# Fitting a helical minibinder to a Chryseobacterium protein

A surface that mixes aromatic rings with polar groups poses a chemical problem: a binder must cover the greasy parts without stranding polar atoms that would otherwise bond to water. The site on this target, a cyclic nucleotide-binding domain-containing protein from Chryseobacterium, was such a surface.

Target sequence: METLIKSILQHVPLSPEEIAACKSFWTEKILEKGDFLLRNGEVCRYDSYIISGVVKAFCINEENGNEEILFLAIDHWWATDIASFSKQKPSIYNIQAVEKTKLLQISHQSFQKMLREKLIWFNRIYFFS

Starting minibinder, 84 residues: MSSKEIVEKLKQLKIDMVREVVSSPKEKIEEILSRYAPELAKLVGEALKIISESGLDVEDVLKILTEIQNAESIILRIYYFFVN

The two are predicted to dock like this:
């Protein structure tokens, strides 16, 4: 939480009321090593930002059953199937913690509420991170 | 160009793009992305060249990669939520 807010404050000052509203849209999540953030075929319901840790995004090769790594994501990276999150359609890949990982998440429902109520807030919080 | 300079350029491009997007009507956003996406691609190429040529320590490499990922993530979000 504080890391995301600090990144925003480098570019735009926020009032105490704006900081409190920002925090109300985000929740912390902890993944233990091996926990799945997203499984192939699930709808991606959260936009996730890594505070600390490592996740891998991969698909399973249907011919041999091997994991094909699409990307890794580390501290201060976004770890979201953005196509699945934006369209609320099943994901084509998996996201799994390689080690203990701490995330900030905003649900799709909260994200839509943020867009409807505070476009300026959305831009300050979302695009300056 | 130094690793610190490319990090600041990536950050500034993200800031400039977002400011232009938020100050523009929805109908203009695809045109805005069409101008900024090639600029990001150019900076990414420069950043990867710096990584490959400069013998940077791991921390500096990770800073550059982090800013690349963040800038690309922002473009994708603008595209998926305002254009597509």
């Amino acid at each position: 939480m504080e890391t995301l807010i600090k990144s925003i404050l480098q570019h735009v000052p926020l009032s105490p009321e704006e900081i409190a509203a920002c925090k109300s849209f985000w929740t912390e999540k902890i993944l233990e090593k091996g926990d799945f953030l997203l499984r192939n075929g699930e709808v991606c319901r959260y936009d996730s930002y890594i505070i600390s840790g490592v996740v891998k995004a991969f698909c399973i090769n249907e011919e041999n059953g091997n994991e094909e790594i699409l990307f890794l994501a580390i501290d201060h990276w976004w770890a979201t199937d953005i196509a699945s999150f934006s369209k609320q359609k099943p994901s084509i890949y998996n996201i799994q913690a390689v080690e203990k990982t701490k995330l900030l998440q905003i649900s799709h429902q909260s994200f839509q509420k943020m867009l409807r109520e505070k476009l300026i807030w959305f831009n300050r919080i979302y695009f300056f991170s | 160009m130094s690793s610190k300079e490319i990090v600041e350029k990536l950050k500034q491009l993200k800031i400039d793009m977002v400011r232009e997007v938020v100050s523009s009507p929805k109908e203009k956003i695809e045109e805005i992305l069409s101008r900024y996406a090639p600029e990001l691609a150019k900076l990414v190429g420069e950043a990867l060249k710096i990584i490959s040529e400069s013998g940077l320590d791991v921390e500096d490499v990770l800073k550059i990669l982090t800013e690349i990922q963040n800038a690309e993530s922002i473009i994708l979000r603008i595209y998926y939520f305002f254009v597509n």

All structures, and all judgments of whether binding rose, fell or held, were computed rather than measured. The binder initially laid its third helix along a target loop bearing His76, Trp77 and Trp78, and onward to the target helix bearing Ile82. Each step began from the running best, and only improvements were carried forward.

## Along the tryptophan loop

The first step combined Leu62Val and Leu65His. These binder leucines only grazed target Ile74 and Trp77, respectively. Carrying both swaps, the modelled complex appeared less stable than the starting design. The replacements made equally faint contacts, while binder Leu76 lost its packing against target Ile82. Reduced hydrophobic bulk may have mattered, but neither swap was tested alone.

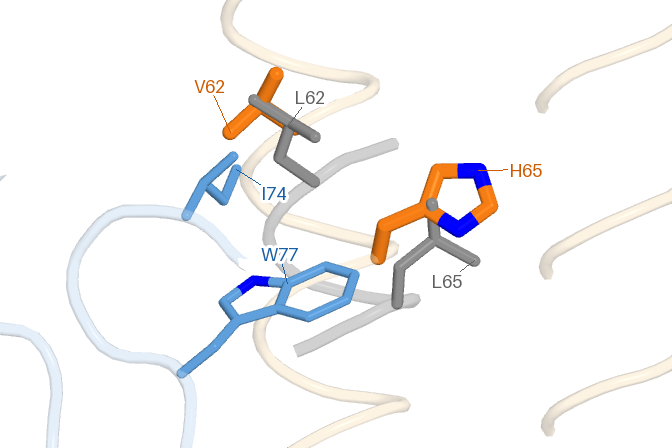
Leu62Val and Leu65His near target Ile74 and Trp77, with old side chains gray, new ones orange and target residues blue. Throughout, dashed lines are the polar contacts of just the one model drawn; only those that persist from model to model count as bonds in the text.

Gln69Phe replaced a glutamine that lay against target Trp77 and hydrogen-bonded to the backbone of target Trp78. Following this swap, predicted binding was reduced. The phenyl ring touched both tryptophans, but the binder shifted, and its Asn70, Ser73 and Leu76 lost contacts. Phenylalanine's side chain cannot make the glutamine's hydrogen bond, which probably helped hold the helix in register.

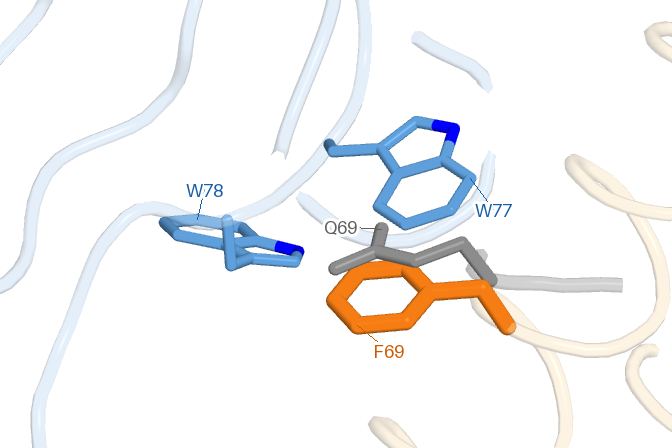
Gln69Phe beside target Trp77 and Trp78.

## Against the target's helical face

Tyr80Trp enlarged a ring that rested on target Ile82, Ala83 and Ser86. The predicted interface was likely worse than that of the running best. Tryptophan traded target Ile82 for Lys87, and binder Phe81 took over from Leu76 against that isoleucine. The double ring may have been too bulky to sit as tyrosine had.

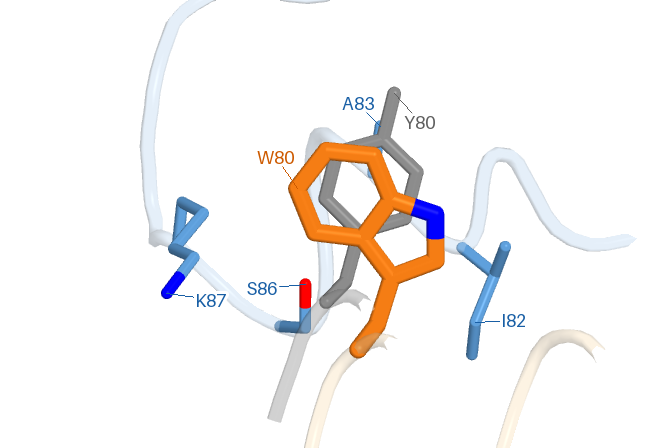
Tyr80Trp with target Ile82, Ala83, Ser86 and Lys87.

The next step paired Tyr80Trp with Ile78Val, at a binder position that then had no steady target contact. The computed verdict was a loss. Valine reached target Phe127 and tryptophan met target Ile82, Ala83 and Lys87, but binder Ser73 and Leu76 lost their packing. Tryptophan was the likelier cause, having already fared poorly alone.

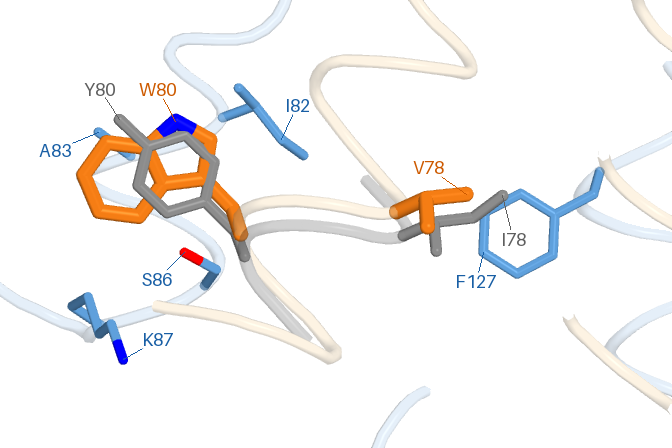
Ile78Val and Tyr80Trp with target Ile82, Ala83, Lys87 and Phe127.

## The middle of the interface and its flanks

Ser73Ala and Ile74Leu came together. The serine lay against target Trp78, while the isoleucine had no lasting contact. With both swaps, the modelled complex appeared more stable, and this design became the running best. Alanine still touched target Trp78 and leucine found no steady partner, so the contacts did not explain the gain. Both new residues favor helices more than their predecessors, which may have steadied the binding helix.

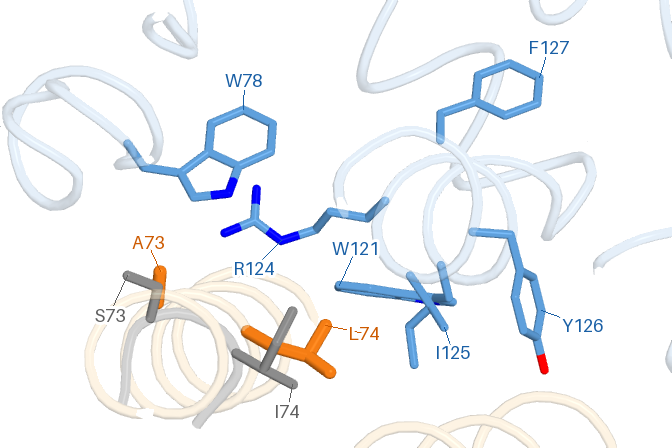
Ser73Ala and Ile74Leu near target Trp78, Arg124 and Phe127.

Val22His and Phe82Asp changed a first-helix valine with no steady target contact and a phenylalanine that brushed target Leu115. Predicted binding was sharply reduced, and the binder could not be placed with confidence. Making two hydrophobic positions polar may have disturbed the binder's own packing.

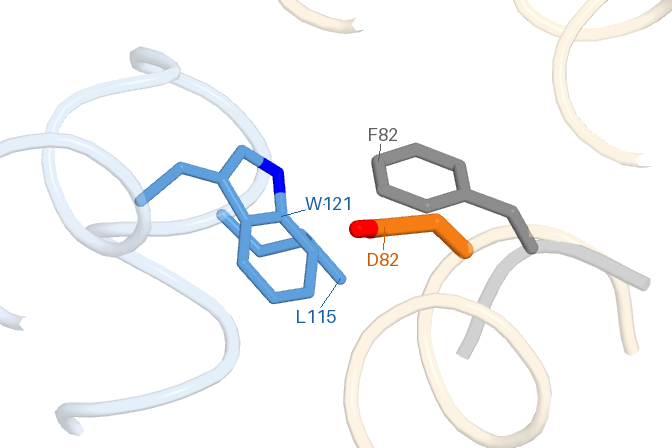
Phe82Asp, laid onto the earlier design's pose, near target Leu115 and Trp121.

Ile15Phe altered a first-helix residue that leaned on target His11. The predicted interface was about equal to that of the running best. Phenylalanine met the same histidine, apparently adding nothing useful, and isoleucine stayed.

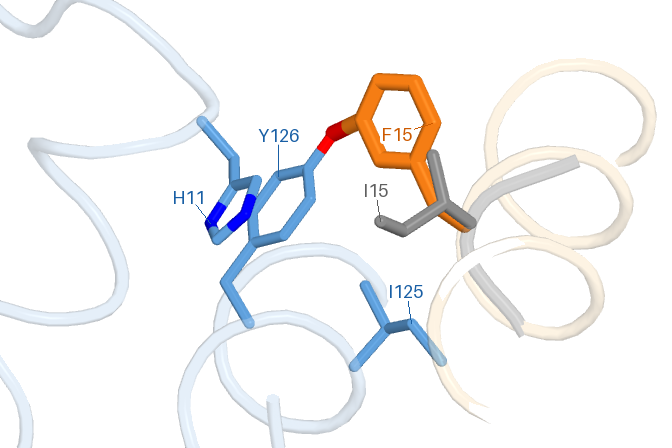
Ile15Phe with target His11, Ile125 and Tyr126.

## From target His76 to Asp47

Thr66Leu replaced a threonine that nestled against target His76 and Trp77 and hydrogen-bonded to the latter. The computed verdict was a large loss. No reliable arrangement of the complex emerged. Leucine is larger and lacks a hydroxyl, so crowding, the missing bond or both probably unseated this end of the helix.

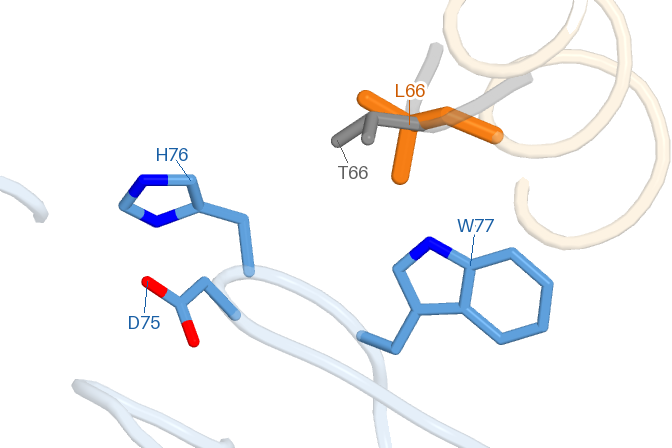
Thr66Leu beside target Asp75, His76 and Trp77.

Asn70Lys and Leu74Asp introduced opposite charges. The asparagine had bonded to the backbone of target His76, whereas the leucine had no steady partner. Carrying the pair, the modelled complex appeared less stable than the running best. Lysine touched target His76 and bonded to the backbone of target Phe128, and aspartate formed a salt bridge with target Arg124. These links perhaps failed to repay the lost bond and the cost of stripping water from two charges.

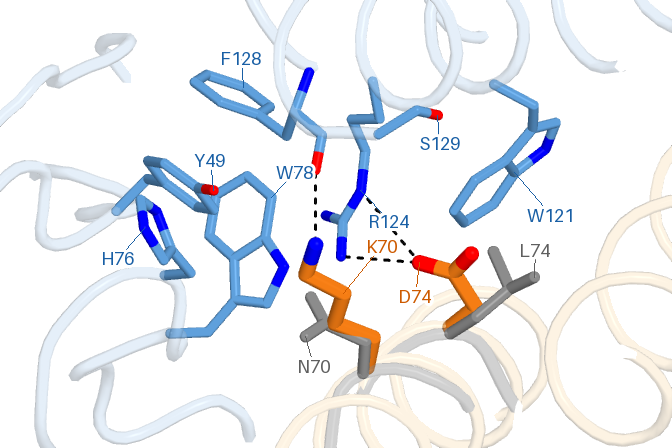
Asn70Lys and Leu74Asp with target His76, Arg124 and Phe128.

Ala73Tyr put a phenol where a methyl group had touched target Trp78. Following this swap, predicted binding was enhanced, giving a new running best. Tyrosine lay against target Asp47, Trp78, Thr80 and Ile82, and hydrogen-bonded to the aspartate and threonine. The binder shifted: its Arg77 gained bonds to the backbone of target Tyr126 and Ser129, its Phe81 reached target Tyr126, and its Tyr80 left target Ser86. A ring with a polar tip probably suited this spot by covering nonpolar surface while satisfying nearby polar groups.

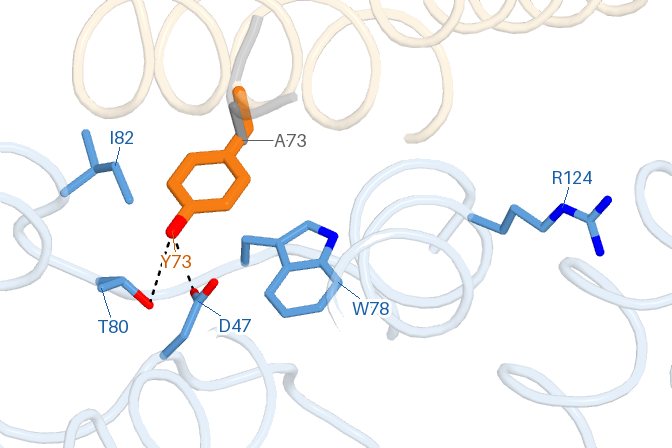
Ala73Tyr among target Asp47, Trp78, Thr80 and Ile82.

## Around target Phe127

Phe81Leu and Phe82Leu removed adjacent rings. The first had contacted target Phe85, Ser86, Phe111 and Tyr126, and the second now rested on target Phe127. The predicted interface was likely as good as that of the running best, which was retained. The leucines kept those partners, and binder Leu81 added target Ile82 and Phe127, though binder Asn84 lost a backbone bond to target Lys87. Hydrophobic bulk seemed to matter more here than aromaticity.

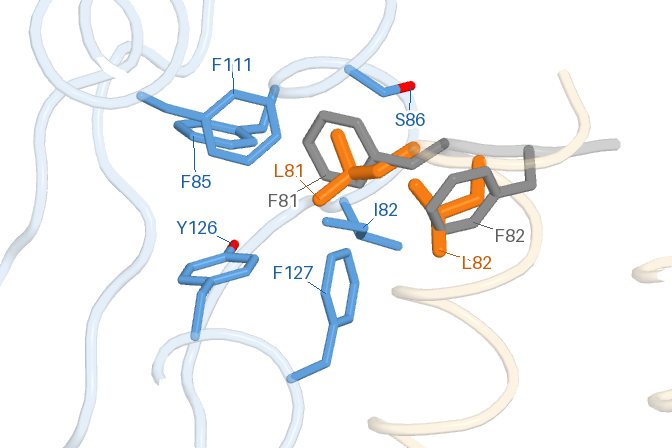
Phe81Leu and Phe82Leu with target Phe85, Phe111, Tyr126 and Phe127.

Ile78Val was then tried alone, trimming a side chain that by now lay against target Phe127. The computed verdict was neutral, and the swap was not kept. Valine reached the same ring, suggesting that the extra carbon was dispensable.

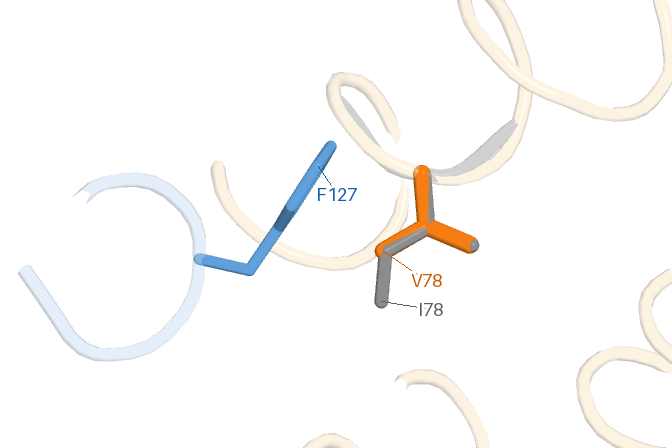
Ile78Val beside target Phe127.

Arg19His and Ile78Gln changed an arginine that skimmed target His11 and Phe128, along with that same isoleucine. With these swaps, the modelled complex appeared less stable than the running best. Histidine grazed only target Phe128, glutamine still met target Phe127, and binder Arg77 lost a bond to target Tyr126. A polar amide was plausibly a poorer neighbor for a phenyl ring than isoleucine or valine, although the histidine may have contributed.

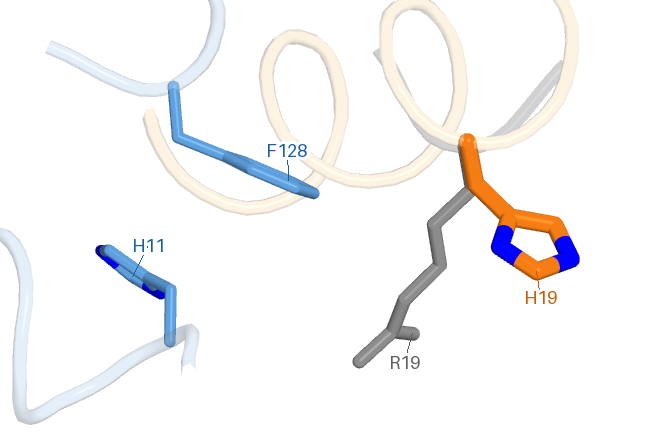
Arg19His near target His11 and Phe128.

## Target Ile82 and its surroundings

Tyr80Phe was combined with Phe82Leu. The tyrosine had covered target Ile82 and Ala83 and bonded through its backbone to target Lys87, while the phenylalanine touched target Phe127. Predicted binding was essentially unaltered, and the running best stood. Both replacements kept their packing partners, though the backbone bond disappeared. The hydroxyl at binder position 80 therefore seemed unnecessary.

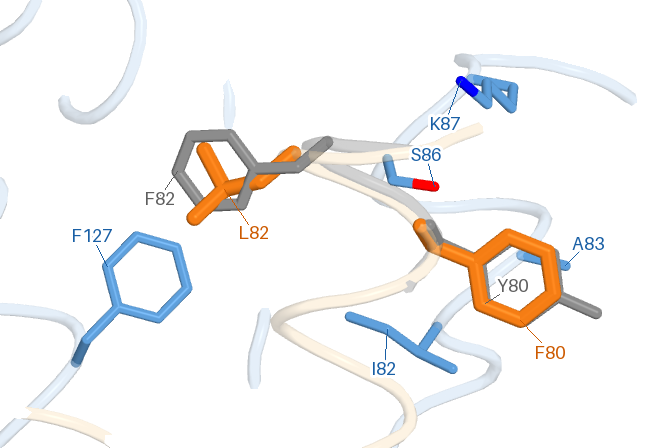
Tyr80Phe and Phe82Leu with target Ile82, Ala83, Lys87 and Phe127.

Tyr73Met and Leu74Ile replaced the tyrosine bonded to target Asp47 and Thr80 and a leucine that had come to rest on target Phe127. The predicted interface was far worse than that of the running best. Methionine retained only target Trp78 and Ile82, and isoleucine made no steady contact. The binder moved, and its Arg77 lost both bonds to the target backbone. Losing the phenol probably mattered, though this step could not separate the swaps.

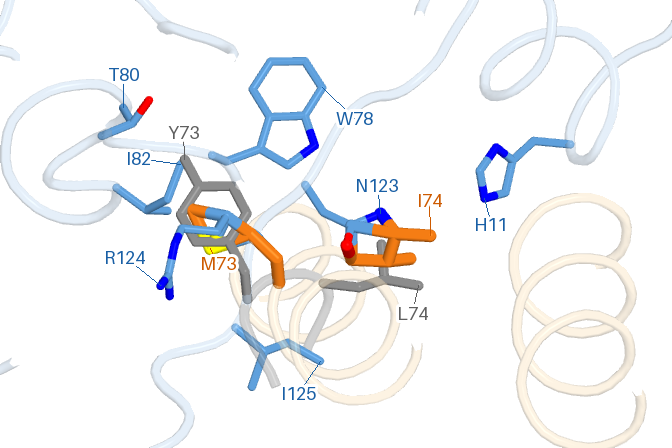
Tyr73Met and Leu74Ile near target Trp78, Thr80 and Ile82.

Leu65Trp and Phe82Met changed a leucine at the fringe of target Trp77 and the phenylalanine on target Phe127. The computed verdict was a large loss. Tryptophan remained peripheral, methionine held no steady contact, and binder Arg77 and Phe81 each lost contacts. Since leucine had been tolerated at binder position 82, methionine's flexibility or the added bulk at position 65 may have been responsible.

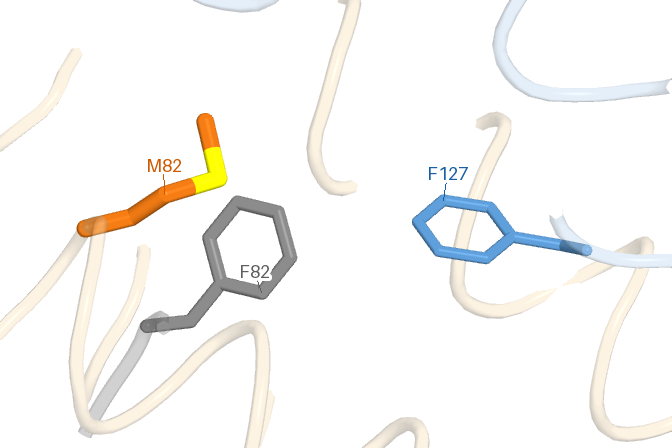
Phe82Met near target Phe127.

Tyr80Ile exchanged the ring over target Ile82 and Ala83 for a branched chain. Carrying it, the modelled complex appeared much less stable than the running best. Isoleucine touched target Ile82 and Ser86, but the links to target Ala83 and Lys87 vanished, and binder Arg77 and Phe81 again lost contacts. With phenylalanine tolerated and tryptophan disfavored earlier, this position seemed to need a single flat ring.

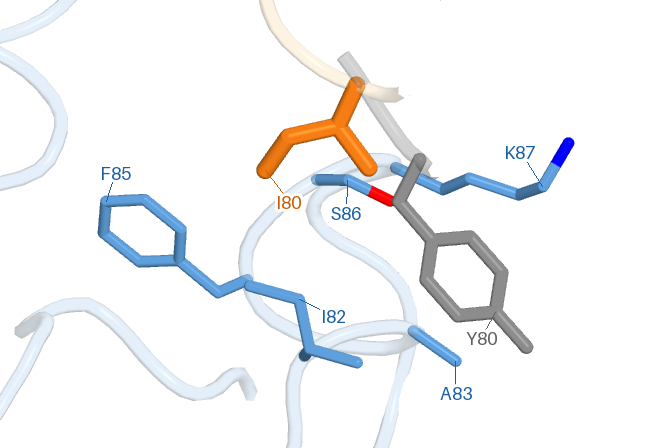
Tyr80Ile with target Ile82, Ala83, Ser86 and Lys87.

Tyr73Phe removed only the hydroxyl that bonded to target Asp47 and Thr80. Following this swap, predicted binding was greatly reduced. The ring still lay against target Trp78, Thr80 and Ile82, but both bonds were gone, as were those from binder Arg77 to target Tyr126 and Ser129. The group that had seemed dispensable at binder position 80 apparently organized a whole polar network here.

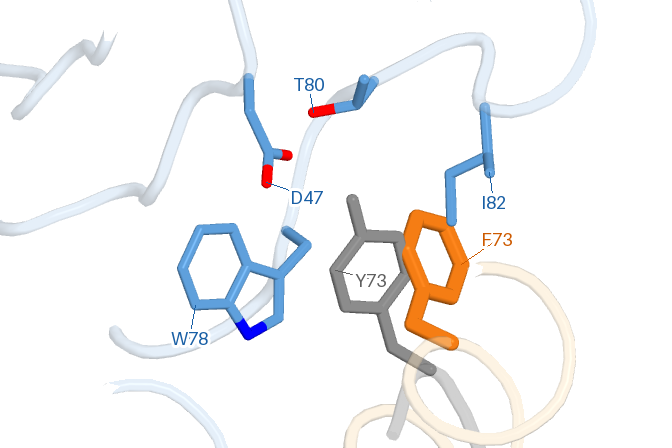
Tyr73Phe among target Asp47, Trp78, Thr80 and Ile82.

Asn70Leu and Leu76Val replaced the asparagine bonded to the backbone of target His76 and a leucine that scarcely reached target Ile82. The predicted interface was far worse than that of the running best. Valine settled against target Ile82, but the new leucine only brushed target His76 and Trp78, and binder Tyr73 and Arg77 lost contacts. Both replacements of binder Asn70 had forfeited its bond, a plausible common cause, although neither was tested alone.

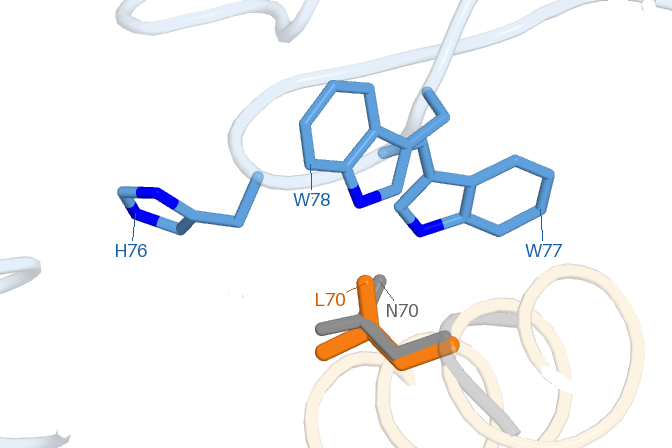
Asn70Leu beside target His76, Trp77 and Trp78.

## The whole interface

The overall best was the design produced by Ala73Tyr, which differed from the start by Ser73Tyr and Ile74Leu. It was predicted to bind far better than the starting design, with a confidently modelled interface.

Final sequence: MSSKEIVEKLKQLKIDMVREVVSSPKEKIEEILSRYAPELAKLVGEALKIISESGLDVEDVLKILTEIQNAEYLILRIYYFFVN

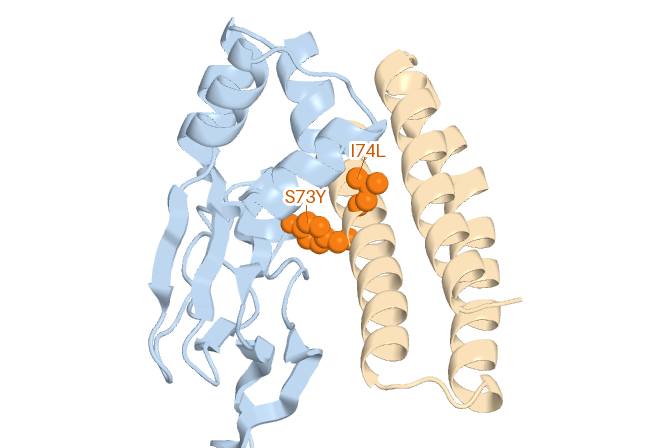
The final complex, with the target pale blue, the binder pale orange and side chains that differ from the start as orange spheres.

The predictions favored a helix with precise polar contacts beside a hydrophobic patch. Binder position 73 called for tyrosine, with its ring on target Trp78 and its hydroxyl bonded to target Asp47 and Thr80. One turn along, binder Arg77, never itself swapped, formed a salt bridge with the same aspartate and bonded to target Tyr126 and Ser129. Along the tryptophan loop, the models favored keeping the hydrogen-bonding side chains of binder Thr66, Gln69 and Asn70.

In the hydrophobic patch, they favored tyrosine or phenylalanine at binder position 80, and accepted leucine at 74, isoleucine or valine at 78, and phenylalanine or leucine at 81 and 82. They disfavored tryptophan or isoleucine at 80 and, on the weaker evidence of paired swaps, polar residues at 74, 78 and 82. Above all, they argued against trading a side chain's well-placed hydrogen bond for more hydrophobic surface.